Designing a minibinder for yeast TCA17

A lone cysteine marks the binding site on the TRAPP-associated protein TCA17 of Saccharomyces cerevisiae. It ends a helix rich in arginine and lysine, just before a loop carrying proline and leucines, so positive charge and nonpolar surface lie side by side.

Target sequence: MSLRPCFVSLIDESDKPILIYVPNEAENEMNDVLKYNVLSNISLDYFESALVEWHSLDSKPLLKSIFQLEGVSVFAMLIKQTGLKIVIGFEQKSLSGADDEFEAINQIFETVRKIYIRVKCNPLLVSGDEKSIIKSLERKFDELFISTEVEL

Starting binder, 92 residues: NSSPLSPSQLLYLFEHPERSQEEVRSGEPFAELDRLVAKYQERFADANSDEEFDRVVDEGQREIRRSNVPERLKRAFLRYLRIGRELVRFFN

Modelled complex:
């Protein structure tokens, strides 16, 4: 069963939002999209906590469940190499609580991180072409989270 | 009003630092290089794995080598593709 986020937020090292992606955004109510933006901004405070370890002893980024609010469970990962912050929300009703669910979420984060790197490292992008990067990310996330094969 | 330089004009400017942007902008862009840049820019954007990204590097490098693009611009294109491969390998 594929787990589907309700939003994916990418935030750069300066805490500037790169992209707040909402699957099928046009089909979401405006209040829900605004809620996801607020949840993304709230998550920034969790990255600043000295009480949280974001990397293992071998420098592997650690996935964290940082809070639950308004029916959304919010997870986060910090990539210290680049300063990239990844924040992904899941509707609580879509989470089963199964033992392998945390690893499934971790795989979503790894896939999102690798997509970001490939898009950002496109050697033929014009420097500072943020619009092309955002468009490519949206397309790849649509392919990942919307353009799924028919289940069953 | 200054139009953005085409990819071939930008690469030419970087390889000829004695030239000004105005001189390069008034010159004819090299259409074959611009075509290859547009093609591979999209091929890189479409890559769905690091292995596919690597294959696109190989294909782009092979195609530029057999093209009519001036040698200095070929070397720059080859270098850019190599750097992209190295960055993806480093961060992924």
């Amino acid at each position: 069963m594929s787990l589907r986020p309700c939003f994916v937020s990418l935030i750069d090292e300066s805490d500037k939002p790169i992209l707040i992606y909402v699957p099928n955004e046009a089909e979401n109510e405006m209040n829900d999209v605004l809620k996801y933006n607020v949840l993304s901004n709230i998550s920034l405070d969790y990255f600043e906590s000295a009480l949280v370890e974001w990397h293992s002893l071998d420098s592997k980024p650690l996935l964290k469940s940082i809070f639950q609010l308004e029916g959304v469970s919010v997870f986060a990962m910090l990539i210290k190499q680049t300063g990239l912050k990844i924040v992904i929300g899941f509707e609580q009703k879509s989470l089963s609580g199964a033992d392998d669910e945390f690893e499934a979420i971790n795989q979503i984060f790894e896939t999102v991180r690798k997509i970001y790197i490939r898009v950002k490292c496109n050697p033929l992008l014009v420097s500072g072409d943020e619009k092309s990067i955002i468009k490519s990310l949206e397309r790849k996330f649509d392919e990942l989270f919307i353009s799924t094969e028919v289940e069953l | 009003n200054s139009s953005p330089l085409s990819p071939s004009q930008l690469l030419y400017l970087f390889e000829h630092p004695e030239r000004s942007q105005e001189e390069v902008r008034s010159g004819e862009p090299f259409a074959e290089l611009d075509r290859l840049v547009a093609k591979y820019q999209e091929r890189f954007a479409d890559a769905n794995s690091d292995e596919e990204f690597d294959r696109v590097v190989d294909e782009g490098q092979r195609e530029i080598r057999r093209s009519n693009v001036p040698e200095r611009l070929k070397r720059a294109f080859l270098r850019y593709l190599r750097i992209g491969r190295e960055l993806v390998r480093f961060f992924n």

All structures and binding effects here are model predictions, and experiments might show something different. Each step makes substitutions in the reference, meaning the best binder so far, and is judged against it. Substitutions carry forward only when they yield a new reference.

Problem 1. If the binder carries valine 37 to isoleucine and glutamine 41 to arginine, does its binding get stronger?

Solution. Yes, it is predicted to get stronger, and this becomes the reference. In binder helix 3, Ile37 grazes target Leu124 as valine does. Arg41 keeps glutamine's hydrogen bonds to target Asn122 and Leu124, and still rests against that leucine. The unchanged contacts leave the gain unexplained.

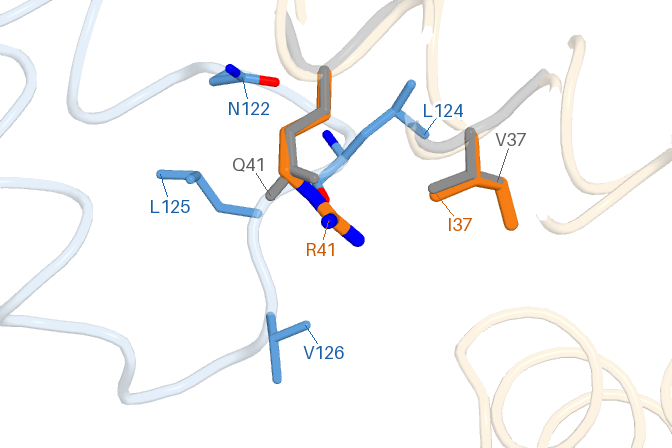
Glutamine 41 to arginine and valine 37 to isoleucine, with old side chains gray, new ones orange, and target Asn122, Leu124, Leu125 and Val126 blue. Each close-up shows one of several predicted models, with close polar atoms joined by dashes; only those that persist from model to model count as bonds in the text.

Problem 2. What is the expected effect of leucine 11 to isoleucine, glutamate 15 to arginine and glycine 84 to alanine?

Solution. They are expected to enhance binding, and all carry forward. Positions 11 and 15 in binder helix 1 make no lasting target contact before or after. In helix 5, Gly84 only skims target Cys121 and Pro123, whereas Ala84 settles against Pro123. Its methyl group may fill space and steady the helix, though its share is not isolated.

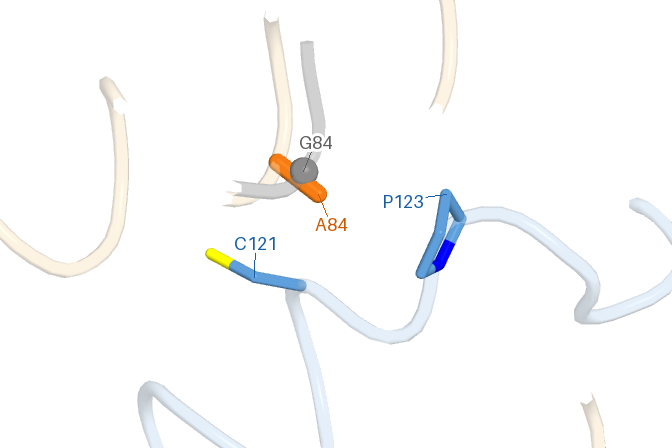
Glycine 84 to alanine, beside target Cys121 and Pro123.

Problem 3. Suppose the reference acquires isoleucine 37 to leucine, arginine 41 to leucine and phenylalanine 91 to tyrosine. Which way does binding move?

Solution. Sharply downward, the model predicts, so the reference stands. There, binder Ile37 and Arg41 lie against target Leu124, while Phe91 in binder helix 5 covers target Gln81, Thr82 and Ile117. The variant cannot be placed reliably, so the damage could arise at either patch.

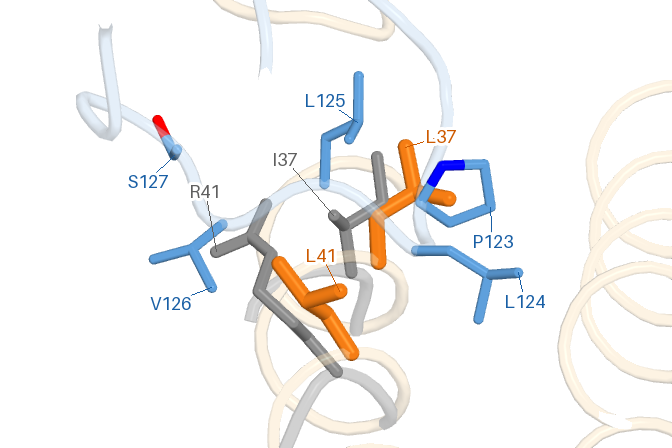
Arginine 41 to leucine and isoleucine 37 to leucine near target Pro123 through Ser127, with the old binder overlaid on the new pose.

Problem 4. Arginine 41 to tyrosine with tyrosine 80 to leucine: keep or toss?

Solution. Either, as predicted binding is about the same; the reference stays. Binder Tyr41 trades the hydrogen bond to target Leu124 for broader packing across Asn122, Leu124 and Leu125, perhaps an even exchange. Position 80 in binder helix 5 only brushes target Pro123 either way.

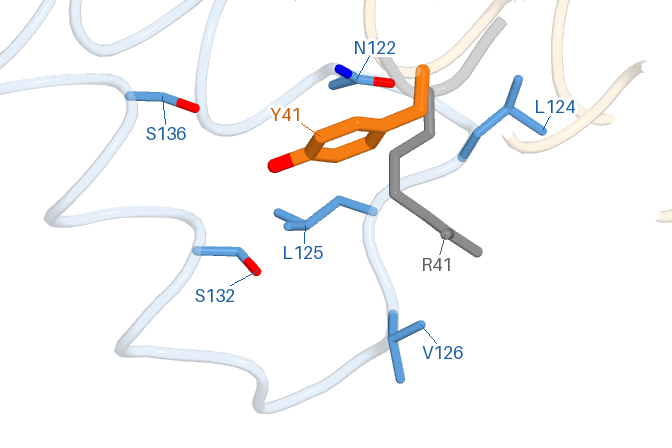
Arginine 41 to tyrosine, near target Asn122, Leu124 and Leu125.

Problem 5. Do serine 49 to threonine and tyrosine 80 to glutamine disrupt association?

Solution. No, computed association is essentially unaffected, and the reference is retained. Binder loop position 49 stays at the fringe of target Arg118, as binder position 80 does with target Pro123. The backbone of binder Asn48 gains a hydrogen bond to that arginine without evident benefit.

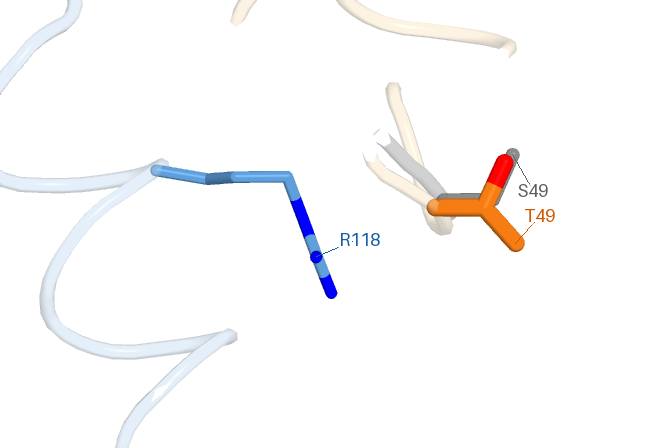
Serine 49 to threonine, beside target Arg118.

Problem 6. With arginine 25 to serine, phenylalanine 91 to leucine and asparagine 92 to arginine, does binding get stronger?

Solution. No, it is predicted to weaken greatly, and the set is dropped. In the reference, Arg25 in helix 2 has no stable target partner, but Phe91 and the terminal Asn92 both engage target Arg113 and Ile117. Changing these neighbours together may loosen that end, although the variant's placement is too uncertain to tell.

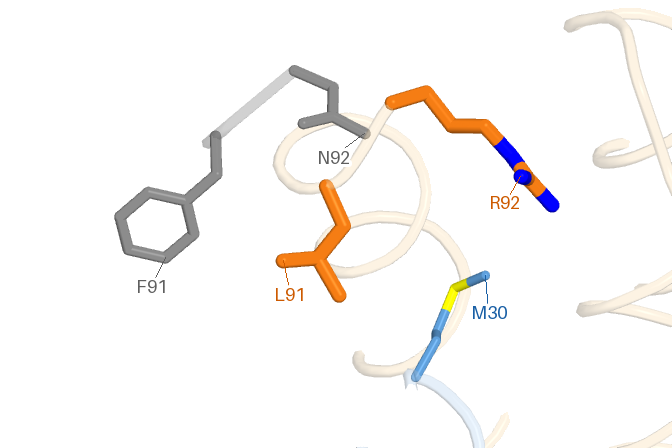
Phenylalanine 91 to leucine and asparagine 92 to arginine, with target Met30 and the old binder overlaid on the new pose.

Problem 7. What effect is expected from serine 49 to threonine and phenylalanine 91 to leucine?

Solution. They are expected to diminish binding, so neither is kept. Binder Thr49 remains marginal. Leu91 meets the same target residues as phenylalanine, but binder Asn92 loses its hydrogen bond to target Lys114 and now bonds to target Arg113 through its own backbone. Since Thr49 is tolerated in step 5, leucine is the likelier cause, perhaps fitting the patch less well than a flat ring.

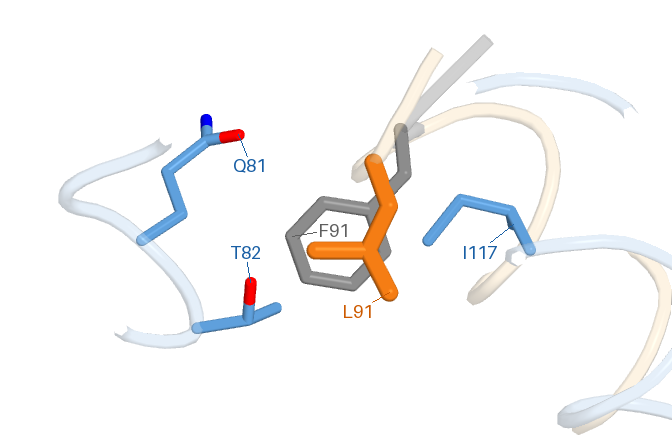
Phenylalanine 91 to leucine, against target Gln81, Thr82 and Ile117.

Problem 8. If the reference acquires leucine 10 to alanine, serine 20 to leucine and asparagine 92 to arginine, where does binding go?

Solution. Upward, by prediction, making this the reference. Binder positions 10 and 20, in helices 1 and 2, have no consistent target contact. Arg92 gives up asparagine's hydrogen bonds and packing, merely grazing target Arg113. However, binder Phe14 gains packing against target Thr82, Tyr116 and Ile117. The benefit may therefore be indirect, and no single substitution can claim it.

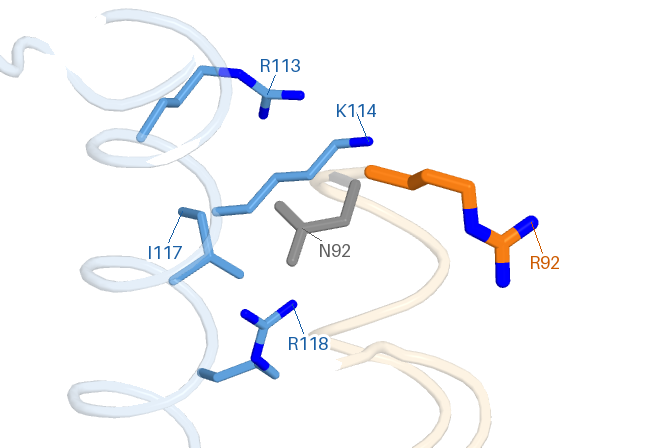
Asparagine 92 to arginine, near target Arg113, Lys114, Ile117 and Arg118.

Problem 9. Arginine 15 to aspartate with phenylalanine 91 to threonine: keep or toss?

Solution. Toss; modelled binding worsens severely, with no dependable placement. In the current reference, Arg15 forms a salt bridge with target Glu13. Aspartate would plausibly repel that glutamate, while threonine offers target Ile117 much less nonpolar surface than the ring does.

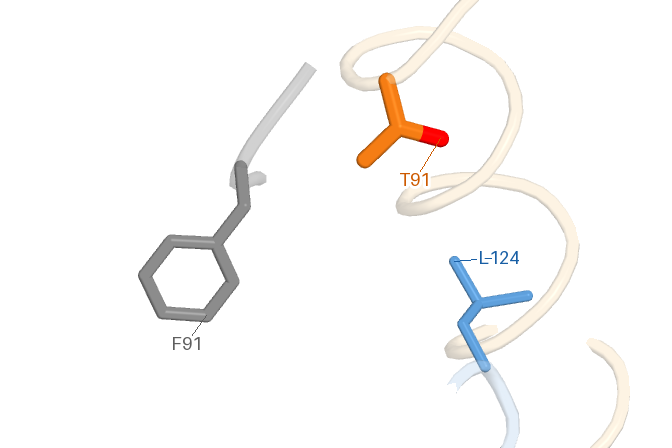
Phenylalanine 91 to threonine, with target Leu124 and the old binder overlaid on the new pose.

Problem 10. Do phenylalanine 91 to tryptophan and arginine 92 to glutamine disrupt association?

Solution. Yes, predicted association weakens, and the reference holds. Binder Trp91 keeps phenylalanine's partners and Gln92 stays peripheral, but contacts shift elsewhere, and binder Arg15 loses its salt bridge to target Glu13. The larger ring may alter how the binder sits.

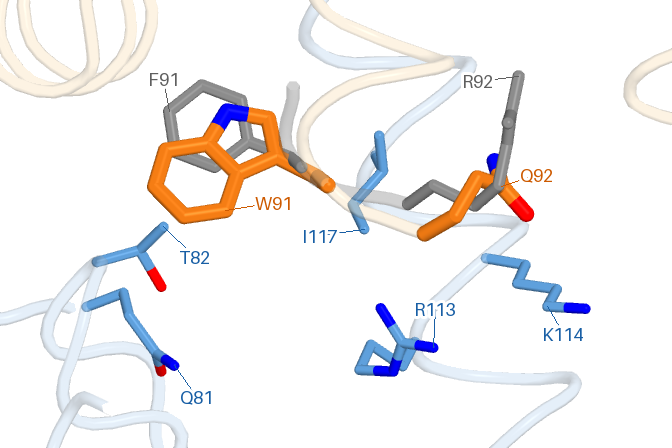
Phenylalanine 91 to tryptophan and arginine 92 to glutamine, near target Gln81, Thr82, Arg113, Lys114 and Ile117.

Problem 11. Would phenylalanine 44 to leucine, asparagine 48 to glutamine and arginine 92 to glutamate strengthen binding?

Solution. No, computed binding falls steeply, and none is adopted. Phe44 in binder helix 3 spans target Asn122, Pro123 and Leu124, whereas leucine reaches only Asn122. Binder Gln48 hydrogen bonds to target Glu143 instead of Lys140, and the backbone of binder Glu92 bonds to target Arg113. Reduced loop coverage may contribute, as may the loss of binder Arg15's salt bridge.

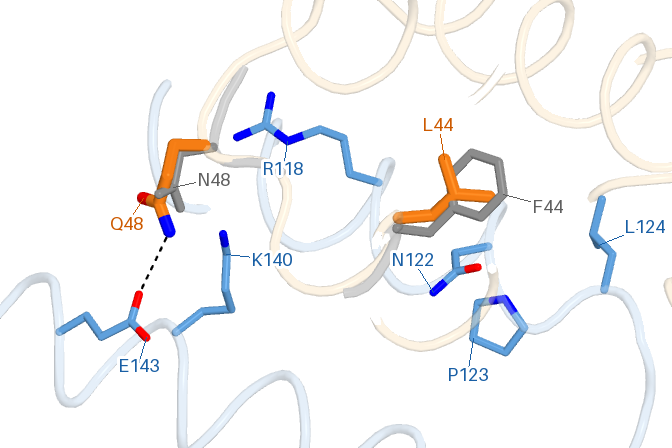
Phenylalanine 44 to leucine and asparagine 48 to glutamine, near target Asn122, Pro123, Leu124, Lys140 and Glu143.

Problem 12. What is expected of phenylalanine 14 to leucine, glutamine 21 to proline and asparagine 48 to aspartate?

Solution. Binding is expected to diminish, leaving the reference unchanged. Binder Leu14 lacks the ring's packing with target Tyr116, Lys120 and Cys121. Pro21 in binder helix 2 loses glutamine's hydrogen bonds to the target loop's backbone. Binder Asp48 forms a salt bridge with target Lys140 but sits near the target's negative Glu143. Any of these could matter.

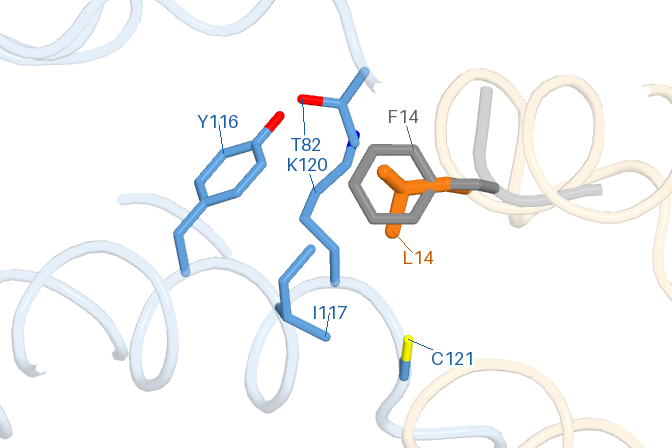
Phenylalanine 14 to leucine, among target Thr82, Tyr116, Ile117, Lys120 and Cys121.

Problem 13. Given arginine 41 to valine, leucine 87 to isoleucine and phenylalanine 91 to glutamine, which way does binding move?

Solution. Far downward in the prediction, so the set is discarded. The original residues lie against target Leu124, Cys121 and Ile117 respectively. Valine and isoleucine suit helices less well, and glutamine is polar, but without a trustworthy pose these explanations remain guesses.

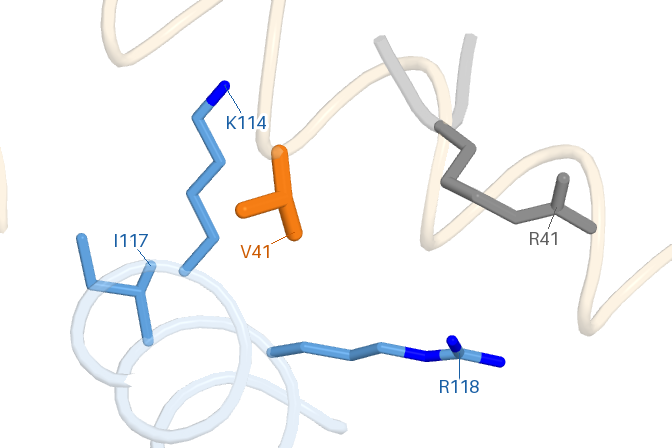
Arginine 41 to valine, with target Lys114, Ile117 and Arg118 and the old binder overlaid on the new pose.

Problem 14. Phenylalanine 14 to leucine, glutamine 21 to leucine and arginine 41 to glutamate: keep or toss?

Solution. Toss; predicted binding is much worse, and the model settles on no clear arrangement. The binder loses a ring beside target Tyr116, loses an amide that bonds to the target loop, and reverses a charge beside target Leu124. Their effects may add up.

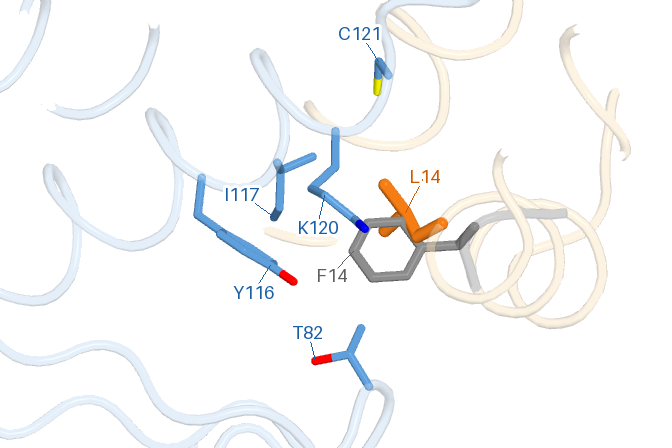
Phenylalanine 14 to leucine, with target Thr82, Tyr116, Ile117, Lys120 and Cys121.

Problem 15. Do phenylalanine 44 to histidine and phenylalanine 53 to aspartate disrupt association?

Solution. Yes, modelled association is badly disrupted, and the reference remains. Its Phe44 covers the target loop, while Phe53 in binder helix 4 leans on target Arg118 and Cys121. The variant has no reliable pose, but more polar side chains probably replace this packing poorly, even with an arginine nearby to attract aspartate.

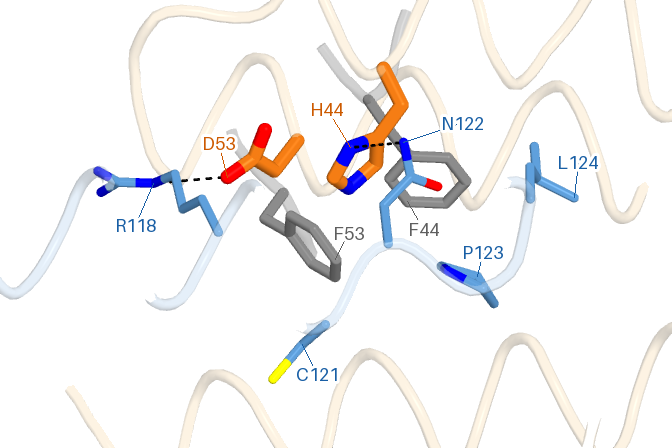
Phenylalanine 44 to histidine and phenylalanine 53 to aspartate, near target Arg118 and Cys121 through Leu124.

Problem 16. If the present reference carries serine 49 to threonine and tyrosine 80 to glutamine, does binding get stronger?

Solution. Yes, it is predicted to, and both carry forward. Both positions still contact the target only lightly. Binder Asn48 again bonds to target Arg118, and binder Leu20 and Leu81 close onto target Pro123, though binder Glu18 and Gln21 lose some hydrogen bonding. The same pair is neutral in step 5, suggesting that its value depends on the surrounding sequence.

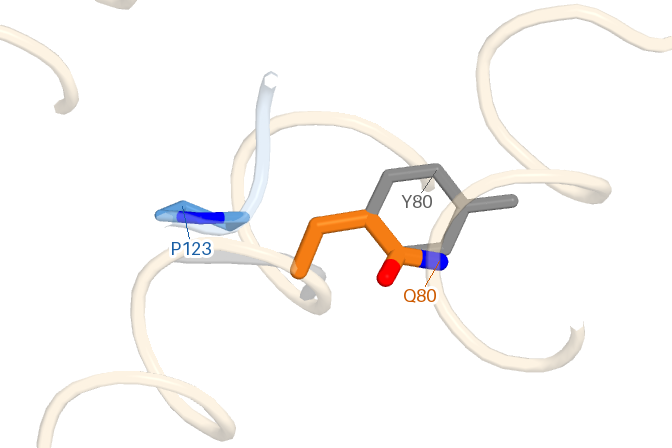
Tyrosine 80 to glutamine, beside target Pro123.

Problem 17. What is the expected effect of phenylalanine 14 to glutamine, aspartate 46 to glutamine and phenylalanine 91 to tyrosine?

Solution. Weaker binding is expected, so none is retained. The pose shifts, binder Gln14 disengages, and Gln46 in binder helix 3 lacks aspartate's salt bridge to target Arg139 and backbone bond to target Lys140. Binder Tyr91 preserves phenylalanine's contacts, so the other substitutions look more suspect.

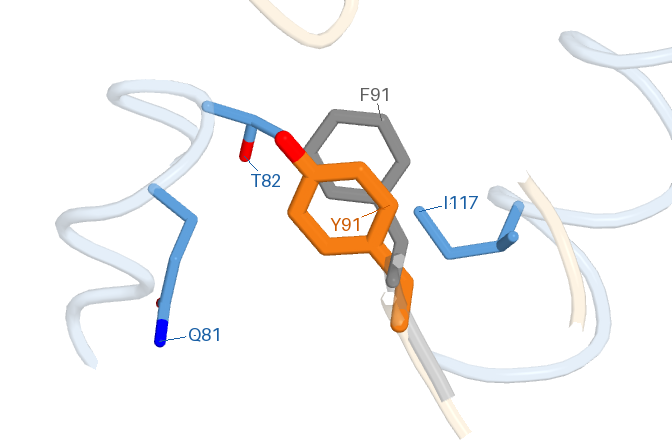
Phenylalanine 91 to tyrosine, against target Gln81, Thr82 and Ile117.

Problem 18. Suppose the reference acquires valine 24 to leucine, glycine 60 to alanine and arginine 66 to glutamate. Where does binding move?

Solution. Probably nowhere; the prediction stays about flat, and the reference is kept. These positions in binder helices 2 and 4 have no persistent target contact before or after. Elsewhere, gains around target Ser127 may offset lost packing at target Pro123.

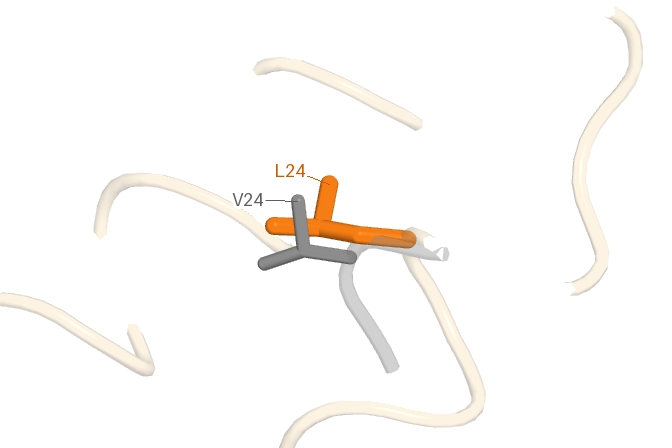
Valine 24 to leucine, with no target residue close enough to draw.

Problem 19. Glutamine 9 to glutamate with glutamate 28 to aspartate: keep or toss?

Solution. Toss; computed binding worsens. Neither binder position, in helix 1 and a loop respectively, holds a target contact in either form. Yet binder Phe14 leaves target Thr82, Tyr116 and Ile117 for target Ser127. That may explain the decline, although the contacts do not show why it moves.

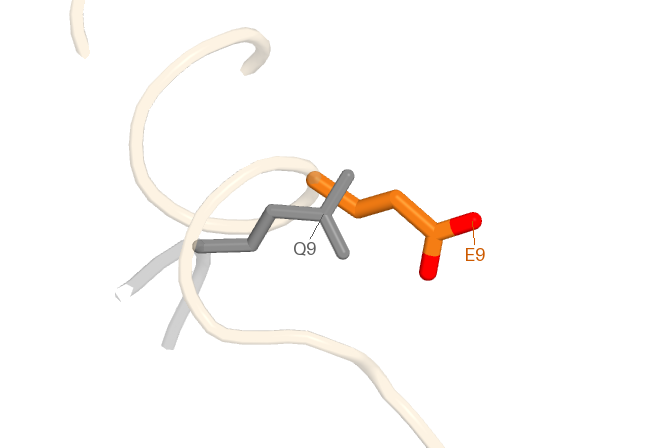
Glutamine 9 to glutamate, with the old binder overlaid on the new pose and no target residue near enough to draw.

The best design overall comes from step 16 and is predicted to bind far better than the start. It carries the substitutions of steps 1, 2, 8 and 16.

Final sequence: NSSPLSPSQAIYLFRHPERLQEEVRSGEPFAELDRLIAKYRERFADANTDEEFDRVVDEGQREIRRSNVPERLKRAFLRQLRIARELVRFFR

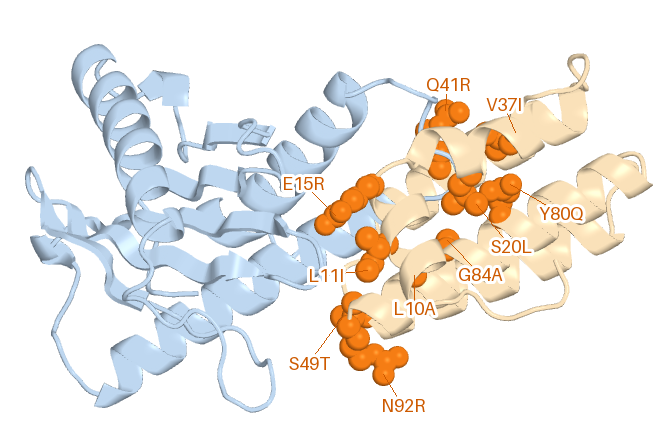
The final complex, with the target pale blue, the binder pale orange and side chains that differ from the start as orange spheres.

Against TCA17, the predictions favor phenylalanine at binder positions 14, 44, 53 and 91, covering the target from Thr82 and Ile117 across Cys121 to Pro123 and Leu124. Every design that replaces one of these rings fares worse, although each also carries other substitutions. Nonpolar binder residues complete the cover: Leu20, Leu81 and Ala84 at target Pro123, Ile37 and Phe77 at target Leu124, and Leu87 and Val88 at target Cys121.

Around this core, the favored design pairs binder Arg15 with target Glu13, binder Glu42 and Asp46 with target Arg139, and binder Asp50 with target Arg118. Binder Gln21 and Arg41 hydrogen bond to the target loop's backbone, with tyrosine apparently tolerated at 41. The predictions argue against shrinking, enlarging or adding polarity to the core rings, against removing the polar partners around them, and against assuming that a position outside the interface is free to change.